Interviewer: The target is a death domain-containing protein from Elysia.

Target sequence: MTEEATPRPGTKREPEVLTDASLTILAHGVGGQDLKGLELAMYLNIPTTTIINCINEVTSVALTDEGTENERSSVALSCILLWKSMTKDTKTRERVKSLEKALREIGKPDVADLFMERHQNNMELSGDIFQ

Starting nanobody, numbered sequentially like the target: QVQLQESGGGLVQAGGSLRVSCAASGRTASIGAMAWFRQAPGKEREFLAAMDNFMNTKYGDSVRGRFTISRDYAKNSVDLQLDGLRPEDTAVYYCAASRSNSLSSSLGGYDYWGQGTQVTVSS

Predicted starting complex, target first:
Amino acid sequence: MTEEATPRPGTKREPEVLTDASLTILAHGVGGQDLKGLELAMYLNIPTTTIINCINEVTSVALTDEGTENERSSVALSCILLWKSMTKDTKTRERVKSLEKALREIGKPDVADLFMERHQNNMELSGDIFQ
Amino acid sequence: QVQLQESGGGLVQAGGSLRVSCAASGRTASIGAMAWFRQAPGKEREFLAAMDNFMNTKYGDSVRGRFTISRDYAKNSVDLQLDGLRPEDTAVYYCAASRSNSLSSSLGGYDYWGQGTQVTVSS
Repeated sequence: MTEEATPRPGTKREPEVLTDASLTILAHGVGGQDLKGLELAMYLNIPTTTIINCINEVTSVALTDEGTENERSSVALSCILLWKSMTKDTKTRERVKSLEKALREIGKPDVADLFMERHQNNMELSGDIFQ
Repeated sequence: QVQLQESGGGLVQAGGSLRVSCAASGRTASIGAMAWFRQAPGKEREFLAAMDNFMNTKYGDSVRGRFTISRDYAKNSVDLQLDGLRPEDTAVYYCAASRSNSLSSSLGGYDYWGQGTQVTVSS
């Protein structure tokens, strides 16, 4: 028997692609490339002032400096987790579709396709999708 | 620029379990891989496990199947669950972190080190 076999009564079940684990993998998989993490936050309709606050809370290093891939992906994670919190009352299908669309808008249709495939199969994201 | 603090060590009987934890502070956004090593008296420091930012893991051969690494990326912490403990597991357990996501089993692969936490397994 799996731990997921009997959902709790009256509790809205979080889709596997939107768990903190899945969003962590997504943020590190796309967020370190150029400024893709910030672009993703913009296409998720996070206000610019909020994005700036996320940057300032995560790091003091200029995100364009060589060797800042981890800082850039950490900012992306902070933004995506905030988006998840901001949209907690939004219907699941709308949240998933918003993230898919944002991934396509930042030029990552291959990641968007894999994200939707994992969603269709009720699976978390895993690091192997970014090999 | 990154500080690592281990906790959760102690005395446990053979066959028992223990969870050691490591909290990172400072410039934690720069962290890639985090790892656990141990050093028994009179022995060289031994690689146990590592996990990168993509949840990929690597385990040392001597502990495969008994120890489980996990990370809390929001809290910037890494844990090692120690199951099936034996007196031979008695050692100081060290947390390490790298700016790279390479899962190195060598000491030179890590930029930051904690002070260690003692784990003692009695017969």

Designer: All structures and binding outcomes here are computed; none are measured.

Interviewer: In the binder's CDR2, would Asn53 to Leu with Phe54 to Tyr make a stronger or weaker candidate?

Designer: Far weaker, the predictions say. Asn53 lies against the target's His28 and hydrogen-bonds to its Asn70, while Phe54 rests on its His28 and Gly29. The variant has no reliable pose, and either change could be responsible. The starting design remains the current lead.

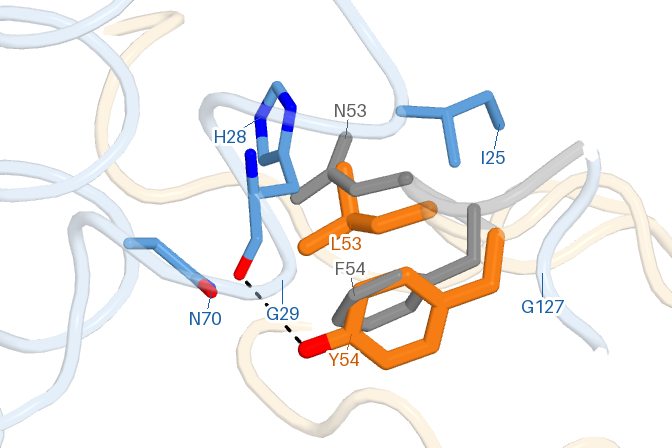
Asn53 to Leu and Phe54 to Tyr (old side chains gray, new orange), with target residues in blue, including His28, Gly29 and Asn70. These views use one predicted model apiece and draw its polar contacts as dashes; the discussion ignores those that don't recur across predictions.

Interviewer: Is Phe54 to Leu with Asn56 to Gly predicted to bind better?

Designer: Yes, predicted better, and both changes carry forward. Leu54 keeps the target's His28 and trades Gly29 for Ile25, plausibly a better hydrophobic fit. Asn56 only grazed the target's Gly127, and glycine makes no steady contact. The gain comes despite binder Asn101 losing its hydrogen bond to target Asn70.

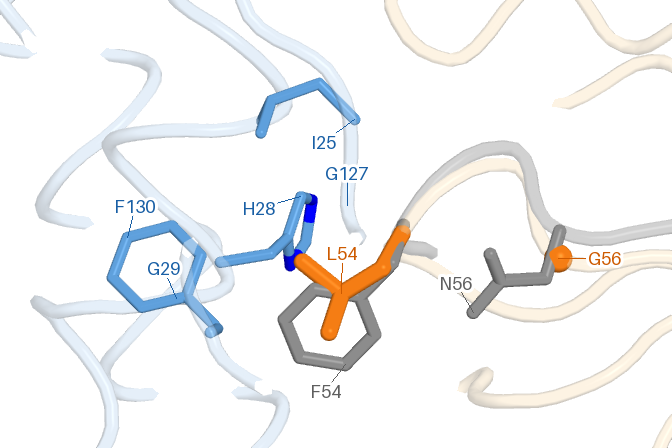
Phe54 to Leu and Asn56 to Gly, with target Ile25, His28, Gly29 and Gly127.

Interviewer: Does Ala29 to Val with Leu54 to Phe improve predicted affinity over the current lead?

Designer: No, it is much poorer. In CDR1, Ala29 nestles against the target's Val58 and Glu71, its backbone hydrogen-bonding to Glu71 and Ser74. Branched valine might crowd that approach, but position 54 changes too, and no dependable pose emerges.

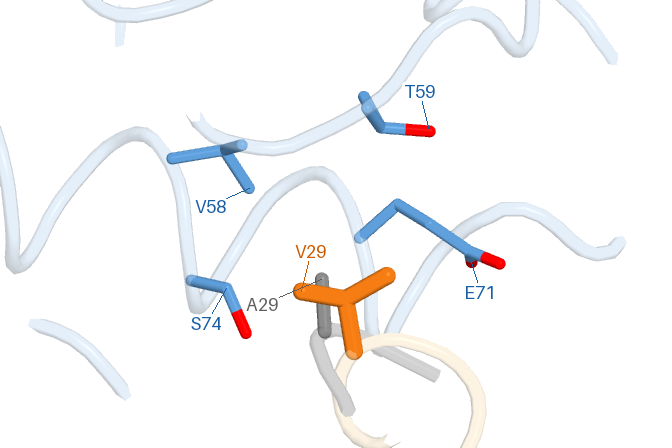
Ala29 to Val, with target Val58, Glu71 and Ser74.

Interviewer: Would Ile31 to Phe with Leu54 to Phe be stronger or weaker?

Designer: Much weaker, it seems. CDR1's Ile31 only brushes the target's Asn70, while Leu54 sits against its Ile25 and His28. With two added rings, the binder cannot be placed confidently, and their effects can't be separated.

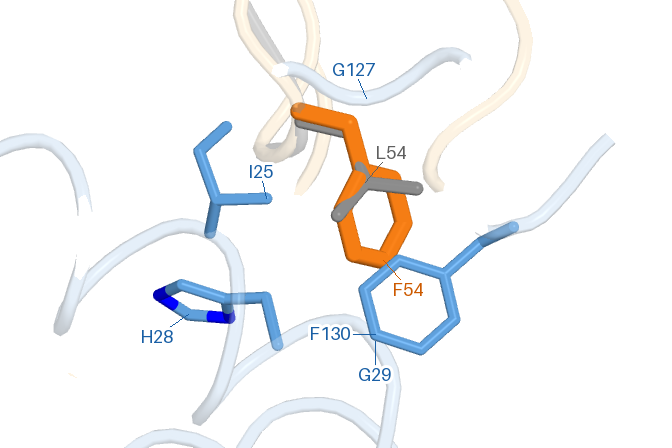
Leu54 to Phe, overlaid on the earlier pose, with target Ile25, His28 and Gly29.

Interviewer: Is Asn53 to Leu alone predicted to bind better?

Designer: Yes, far better, and it joins the current lead. Leu53 gives up the hydrogen bond to the target's Asn70, stays against His28 and adds a backbone hydrogen bond to it. Binder Met55 also gains contact with target Thr24, so leucine may seat the loop more snugly on this helix. Its earlier setback apparently depended on the neighbouring residues.

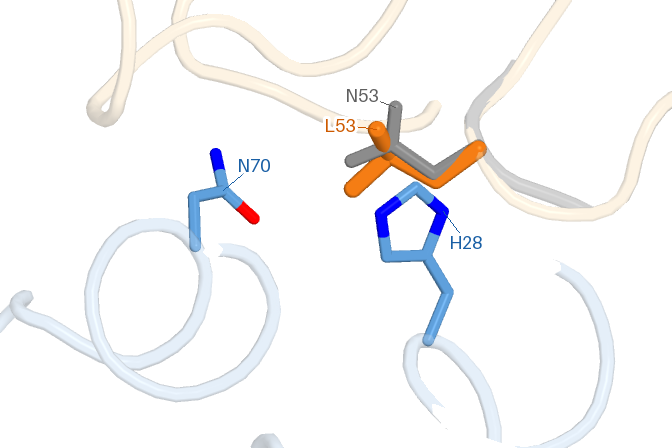
Asn53 to Leu, with target His28 and Asn70.

Interviewer: Does Ser30 to Phe raise predicted affinity?

Designer: No, it falls sharply, and the pose becomes uncertain. Ser30 in CDR1 hydrogen-bonds through its backbone to the target's Asn70. Such a close approach probably leaves little room for a ring.

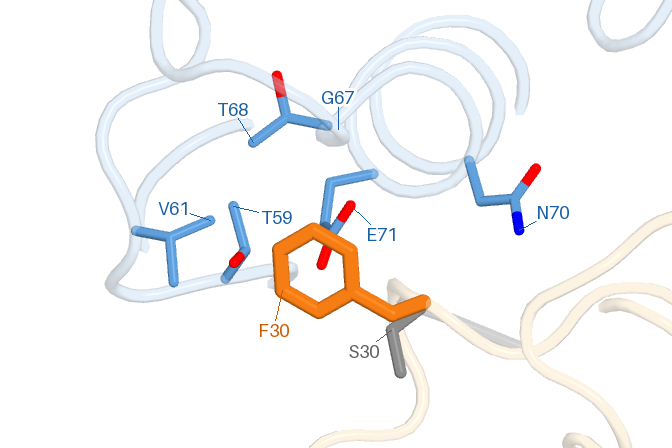
Ser30 to Phe, overlaid on the earlier pose, with target Thr68, Asn70 and Glu71.

Interviewer: Would CDR1's Arg27 to His with Gly32 to Tyr be stronger or weaker?

Designer: Far weaker in the modelling, with no settled pose. Arg27 forms a salt bridge with the target's Glu71, which shorter, mostly neutral histidine is unlikely to keep. Gly32 skims the target's Asn70, where tyrosine adds considerable bulk. Either could matter.

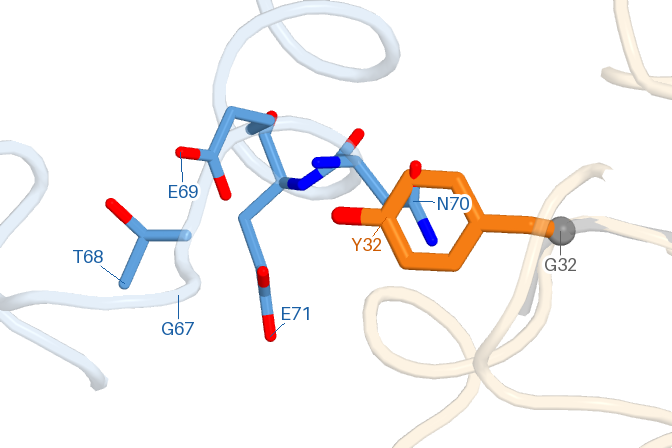
Gly32 to Tyr, overlaid on the earlier pose, with target Glu69, Asn70 and Glu71.

Interviewer: Is Ile31 to Asn with Leu53 to Gly predicted to be the better binder?

Designer: No, predicted far worse, without a trustworthy pose. Glycine removes the side chain lying against the target's His28 and may loosen CDR2. Asparagine meanwhile makes position 31 polar, so the cause is ambiguous.

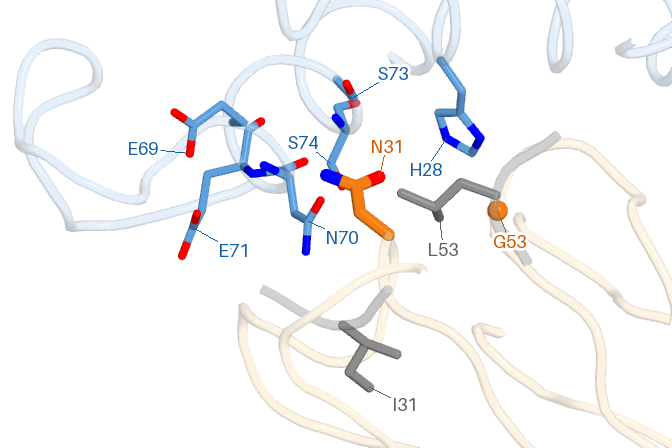
Ile31 to Asn and Leu53 to Gly, overlaid on the earlier pose, with target His28 and Asn70.

Interviewer: Does Ala29 to Tyr with Ser30 to Leu give better predicted affinity?

Designer: No, much poorer. The original small residues bring their backbone within hydrogen-bonding reach of the target's Asn70, Glu71 and Ser74. Enlarging both may push CDR1 away, though the variant's placement is too uncertain to confirm that.

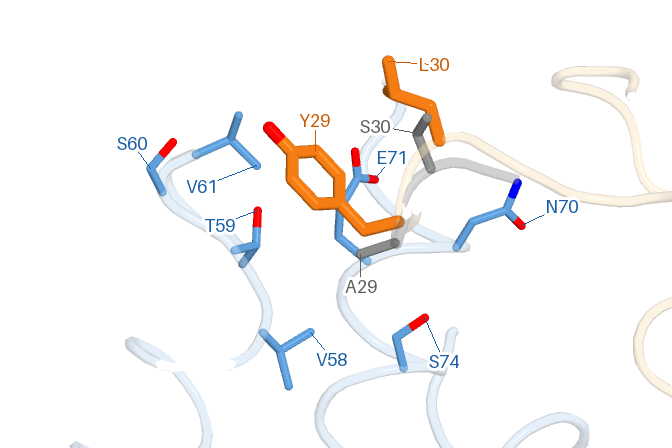
Ala29 to Tyr and Ser30 to Leu, overlaid on the earlier pose, with target Val58, Asn70, Glu71 and Ser74.

Interviewer: Would Ile31 to Asn by itself be stronger or weaker?

Designer: Far weaker, it seems, with no credible pose. Ile31's slight contact with the target's Asn70 doesn't explain that; perhaps its hydrophobic side chain supports the loop's shape. The earlier pairing therefore says little about Gly53.

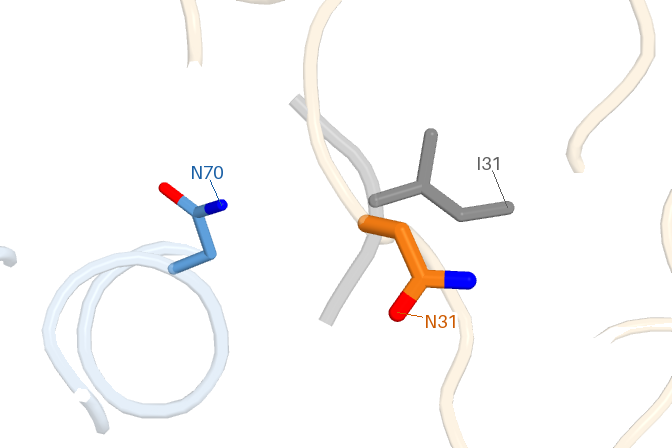
Ile31 to Asn, overlaid on the earlier pose, with target Asn70.

Interviewer: Is Ala29 to Phe with Leu54 to Phe predicted to bind better?

Designer: No, far worse, and the binder finds no clear placement. One ring replaces alanine beside the target's Val58 and Glu71; the other replaces leucine against its Ile25, His28 and now Phe130. Crowding is plausible at either site.

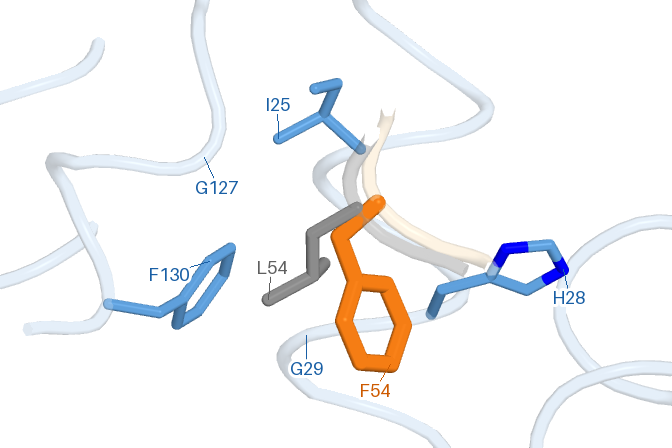
Leu54 to Phe, overlaid on the earlier pose, with target Ile25, His28 and Phe130.

Interviewer: Does Leu54 to Phe alone improve predicted affinity?

Designer: No, it is much poorer, and the pose is unreliable. Phenylalanine was accommodated in the starting design, but in this loop, flexible leucine seems to fit the target's Ile25, His28 and Phe130 better than a flat ring. This change might also explain the paired losses, leaving Val29, Phe29 and Phe31 unjudged individually.

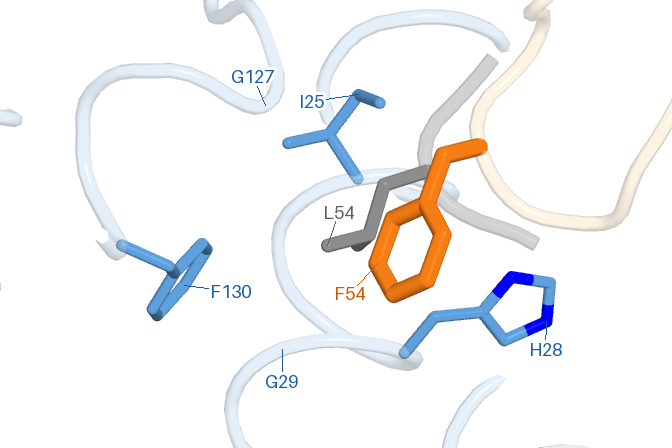
Leu54 to Phe, with target Ile25, His28 and Phe130.

Interviewer: Would Arg27 to Lys with Gly32 to Ser be stronger or weaker?

Designer: Much weaker by prediction, with no convincing pose. Lysine keeps the charge but lacks arginine's broad hydrogen-bonding group for the target's Glu71. Serine may restrict a backbone shape that glycine allows. Neither effect is isolated.

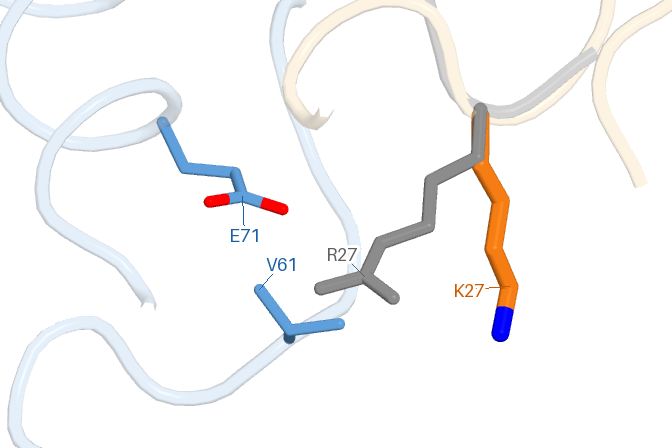
Arg27 to Lys, overlaid on the earlier pose, with target Val61 and Glu71.

Interviewer: Is Leu54 to Ser predicted to be the better binder?

Designer: No, predicted far worse, and its placement is doubtful. Small, polar serine probably cannot cover the target's Ile25, His28 and Phe130. Together with phenylalanine's result, that suggests both shape and hydrophobicity matter.

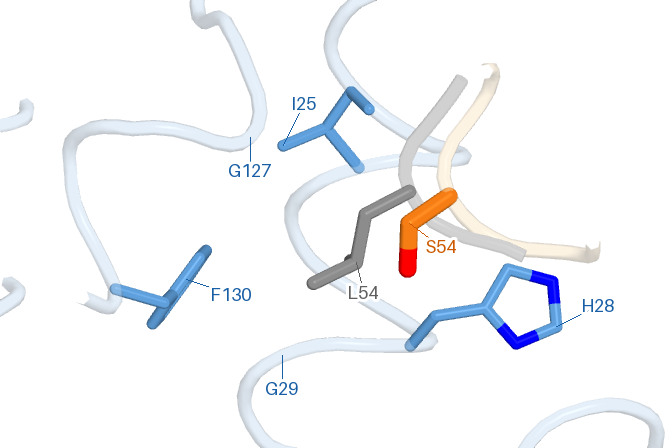
Leu54 to Ser, with target Ile25, His28 and Phe130.

Interviewer: Does Leu53 to Gln with CDR3's Arg99 to Tyr give better predicted affinity?

Designer: No, poorer. Gln53 keeps the packing and backbone hydrogen bond with the target's His28, and Tyr99 keeps the backbone hydrogen bond to its Asn70. The contacts don't explain the drop; lost hydrophobicity or lost charge might.

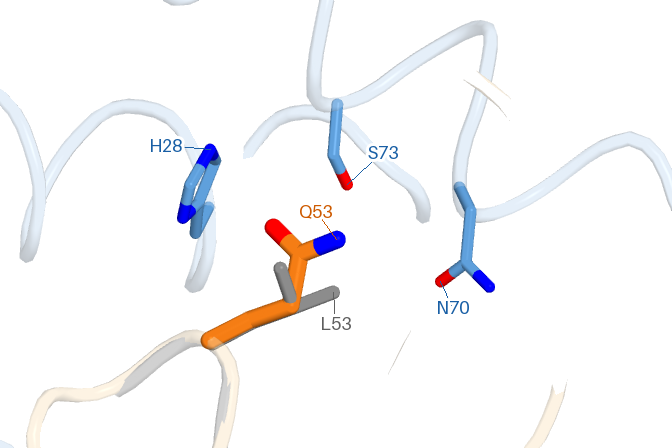
Leu53 to Gln, with target His28, Asn70 and Ser73.

Interviewer: Would Gly32 to Asn be stronger or weaker?

Designer: Far weaker, it seems, with no firm pose. Gly32 hardly meets the target's Asn70, yet every variant replacing it fares badly. The loop may need glycine's backbone freedom, or lack space for a side chain.

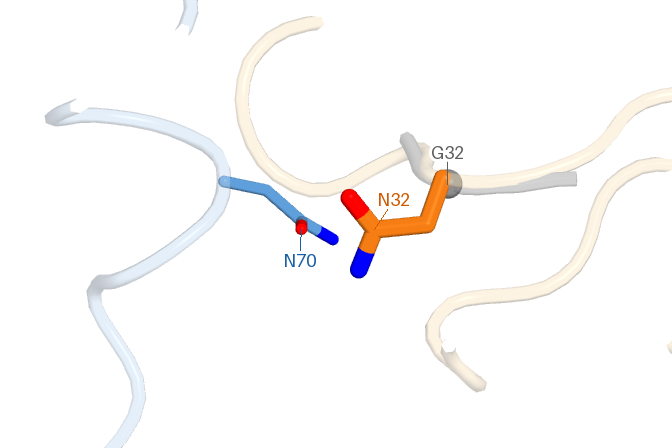
Gly32 to Asn, overlaid on the earlier pose, with target Asn70.

Interviewer: Is Leu53 to Phe with Arg99 to Phe predicted to bind better?

Designer: No, far worse, and the pose is unresolved. The rings might disturb the backbone hydrogen bonds from Leu53 to the target's His28 and from Arg99 to its Asn70, but neither can be singled out.

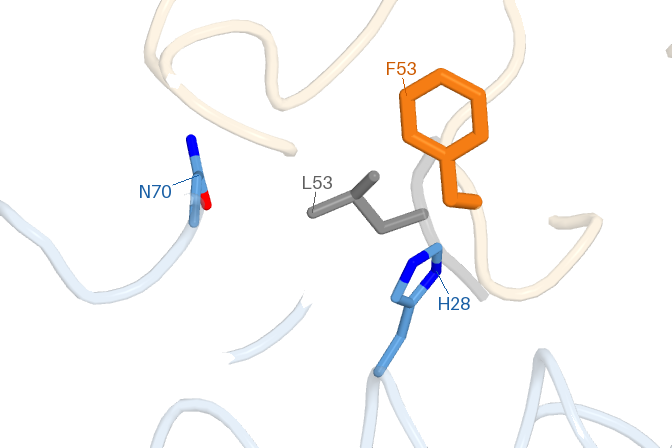
Leu53 to Phe, overlaid on the earlier pose, with target His28 and Asn70.

Interviewer: Does Ser30 to Ala with Met55 to Ile improve predicted affinity?

Designer: Yes, it improves, and both changes carry forward. Ala30 stays small and retains the backbone hydrogen bond to the target's Asn70. In CDR2, Ile55 covers the target's Ala21, Thr24 and Ile25, as methionine did. Its greater rigidity might help, but the unchanged contacts don't reveal which change matters.

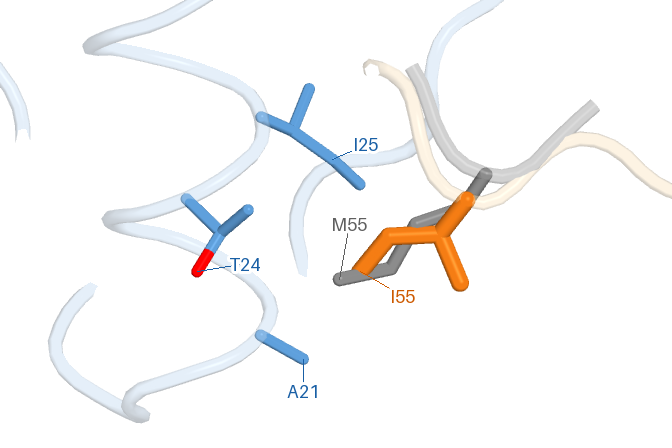
Met55 to Ile, with target Ala21, Thr24 and Ile25.

Interviewer: Which design comes out best overall?

Designer: That one, combining Ser30 to Ala, Asn53 to Leu, Phe54 to Leu, Met55 to Ile and Asn56 to Gly. It is predicted to bind far better than the start, with a confidently modelled interface.

Final sequence: QVQLQESGGGLVQAGGSLRVSCAASGRTAAIGAMAWFRQAPGKEREFLAAMDLLIGTKYGDSVRGRFTISRDYAKNSVDLQLDGLRPEDTAVYYCAASRSNSLSSSLGGYDYWGQGTQVTVSS

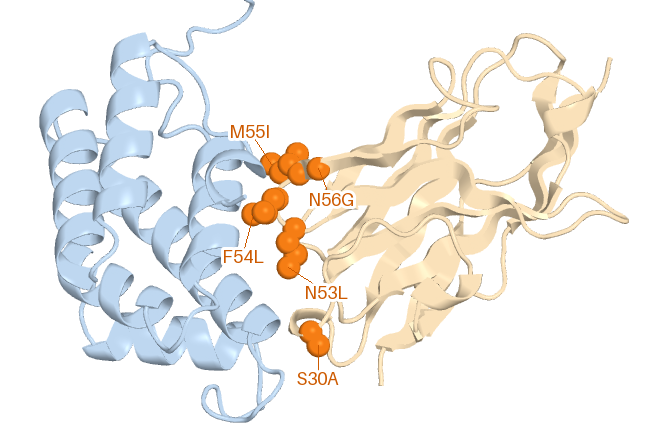
The final complex, target pale blue and binder pale orange, with side chains that differ from the start as orange spheres.

Interviewer: What does this target want from a binder?

Designer: The predictions favor aliphatic CDR2 side chains along the target helix spanning Ala21 to His28. Binder Leu53 meets His28, Leu54 reaches Ile25, His28, Gly127 and Phe130, and Ile55 covers Ala21, Thr24 and Ile25. The binder's framework Tyr73 adds packing against Thr24 and His28.

At the target's Asn70 and Glu71, they favor a close backbone approach, with hydrogen bonds from the binder's small Ala29 and Ala30 and from Arg99, plus a salt bridge from Arg27. The preferences at binder positions 27, 29 and 99 are tentative, since none changes alone.

They favor keeping the binder's Ile31 and Gly32 despite their slight contacts, and avoiding bulk at position 30, asparagine at 31 or 32, and phenylalanine or serine at 54.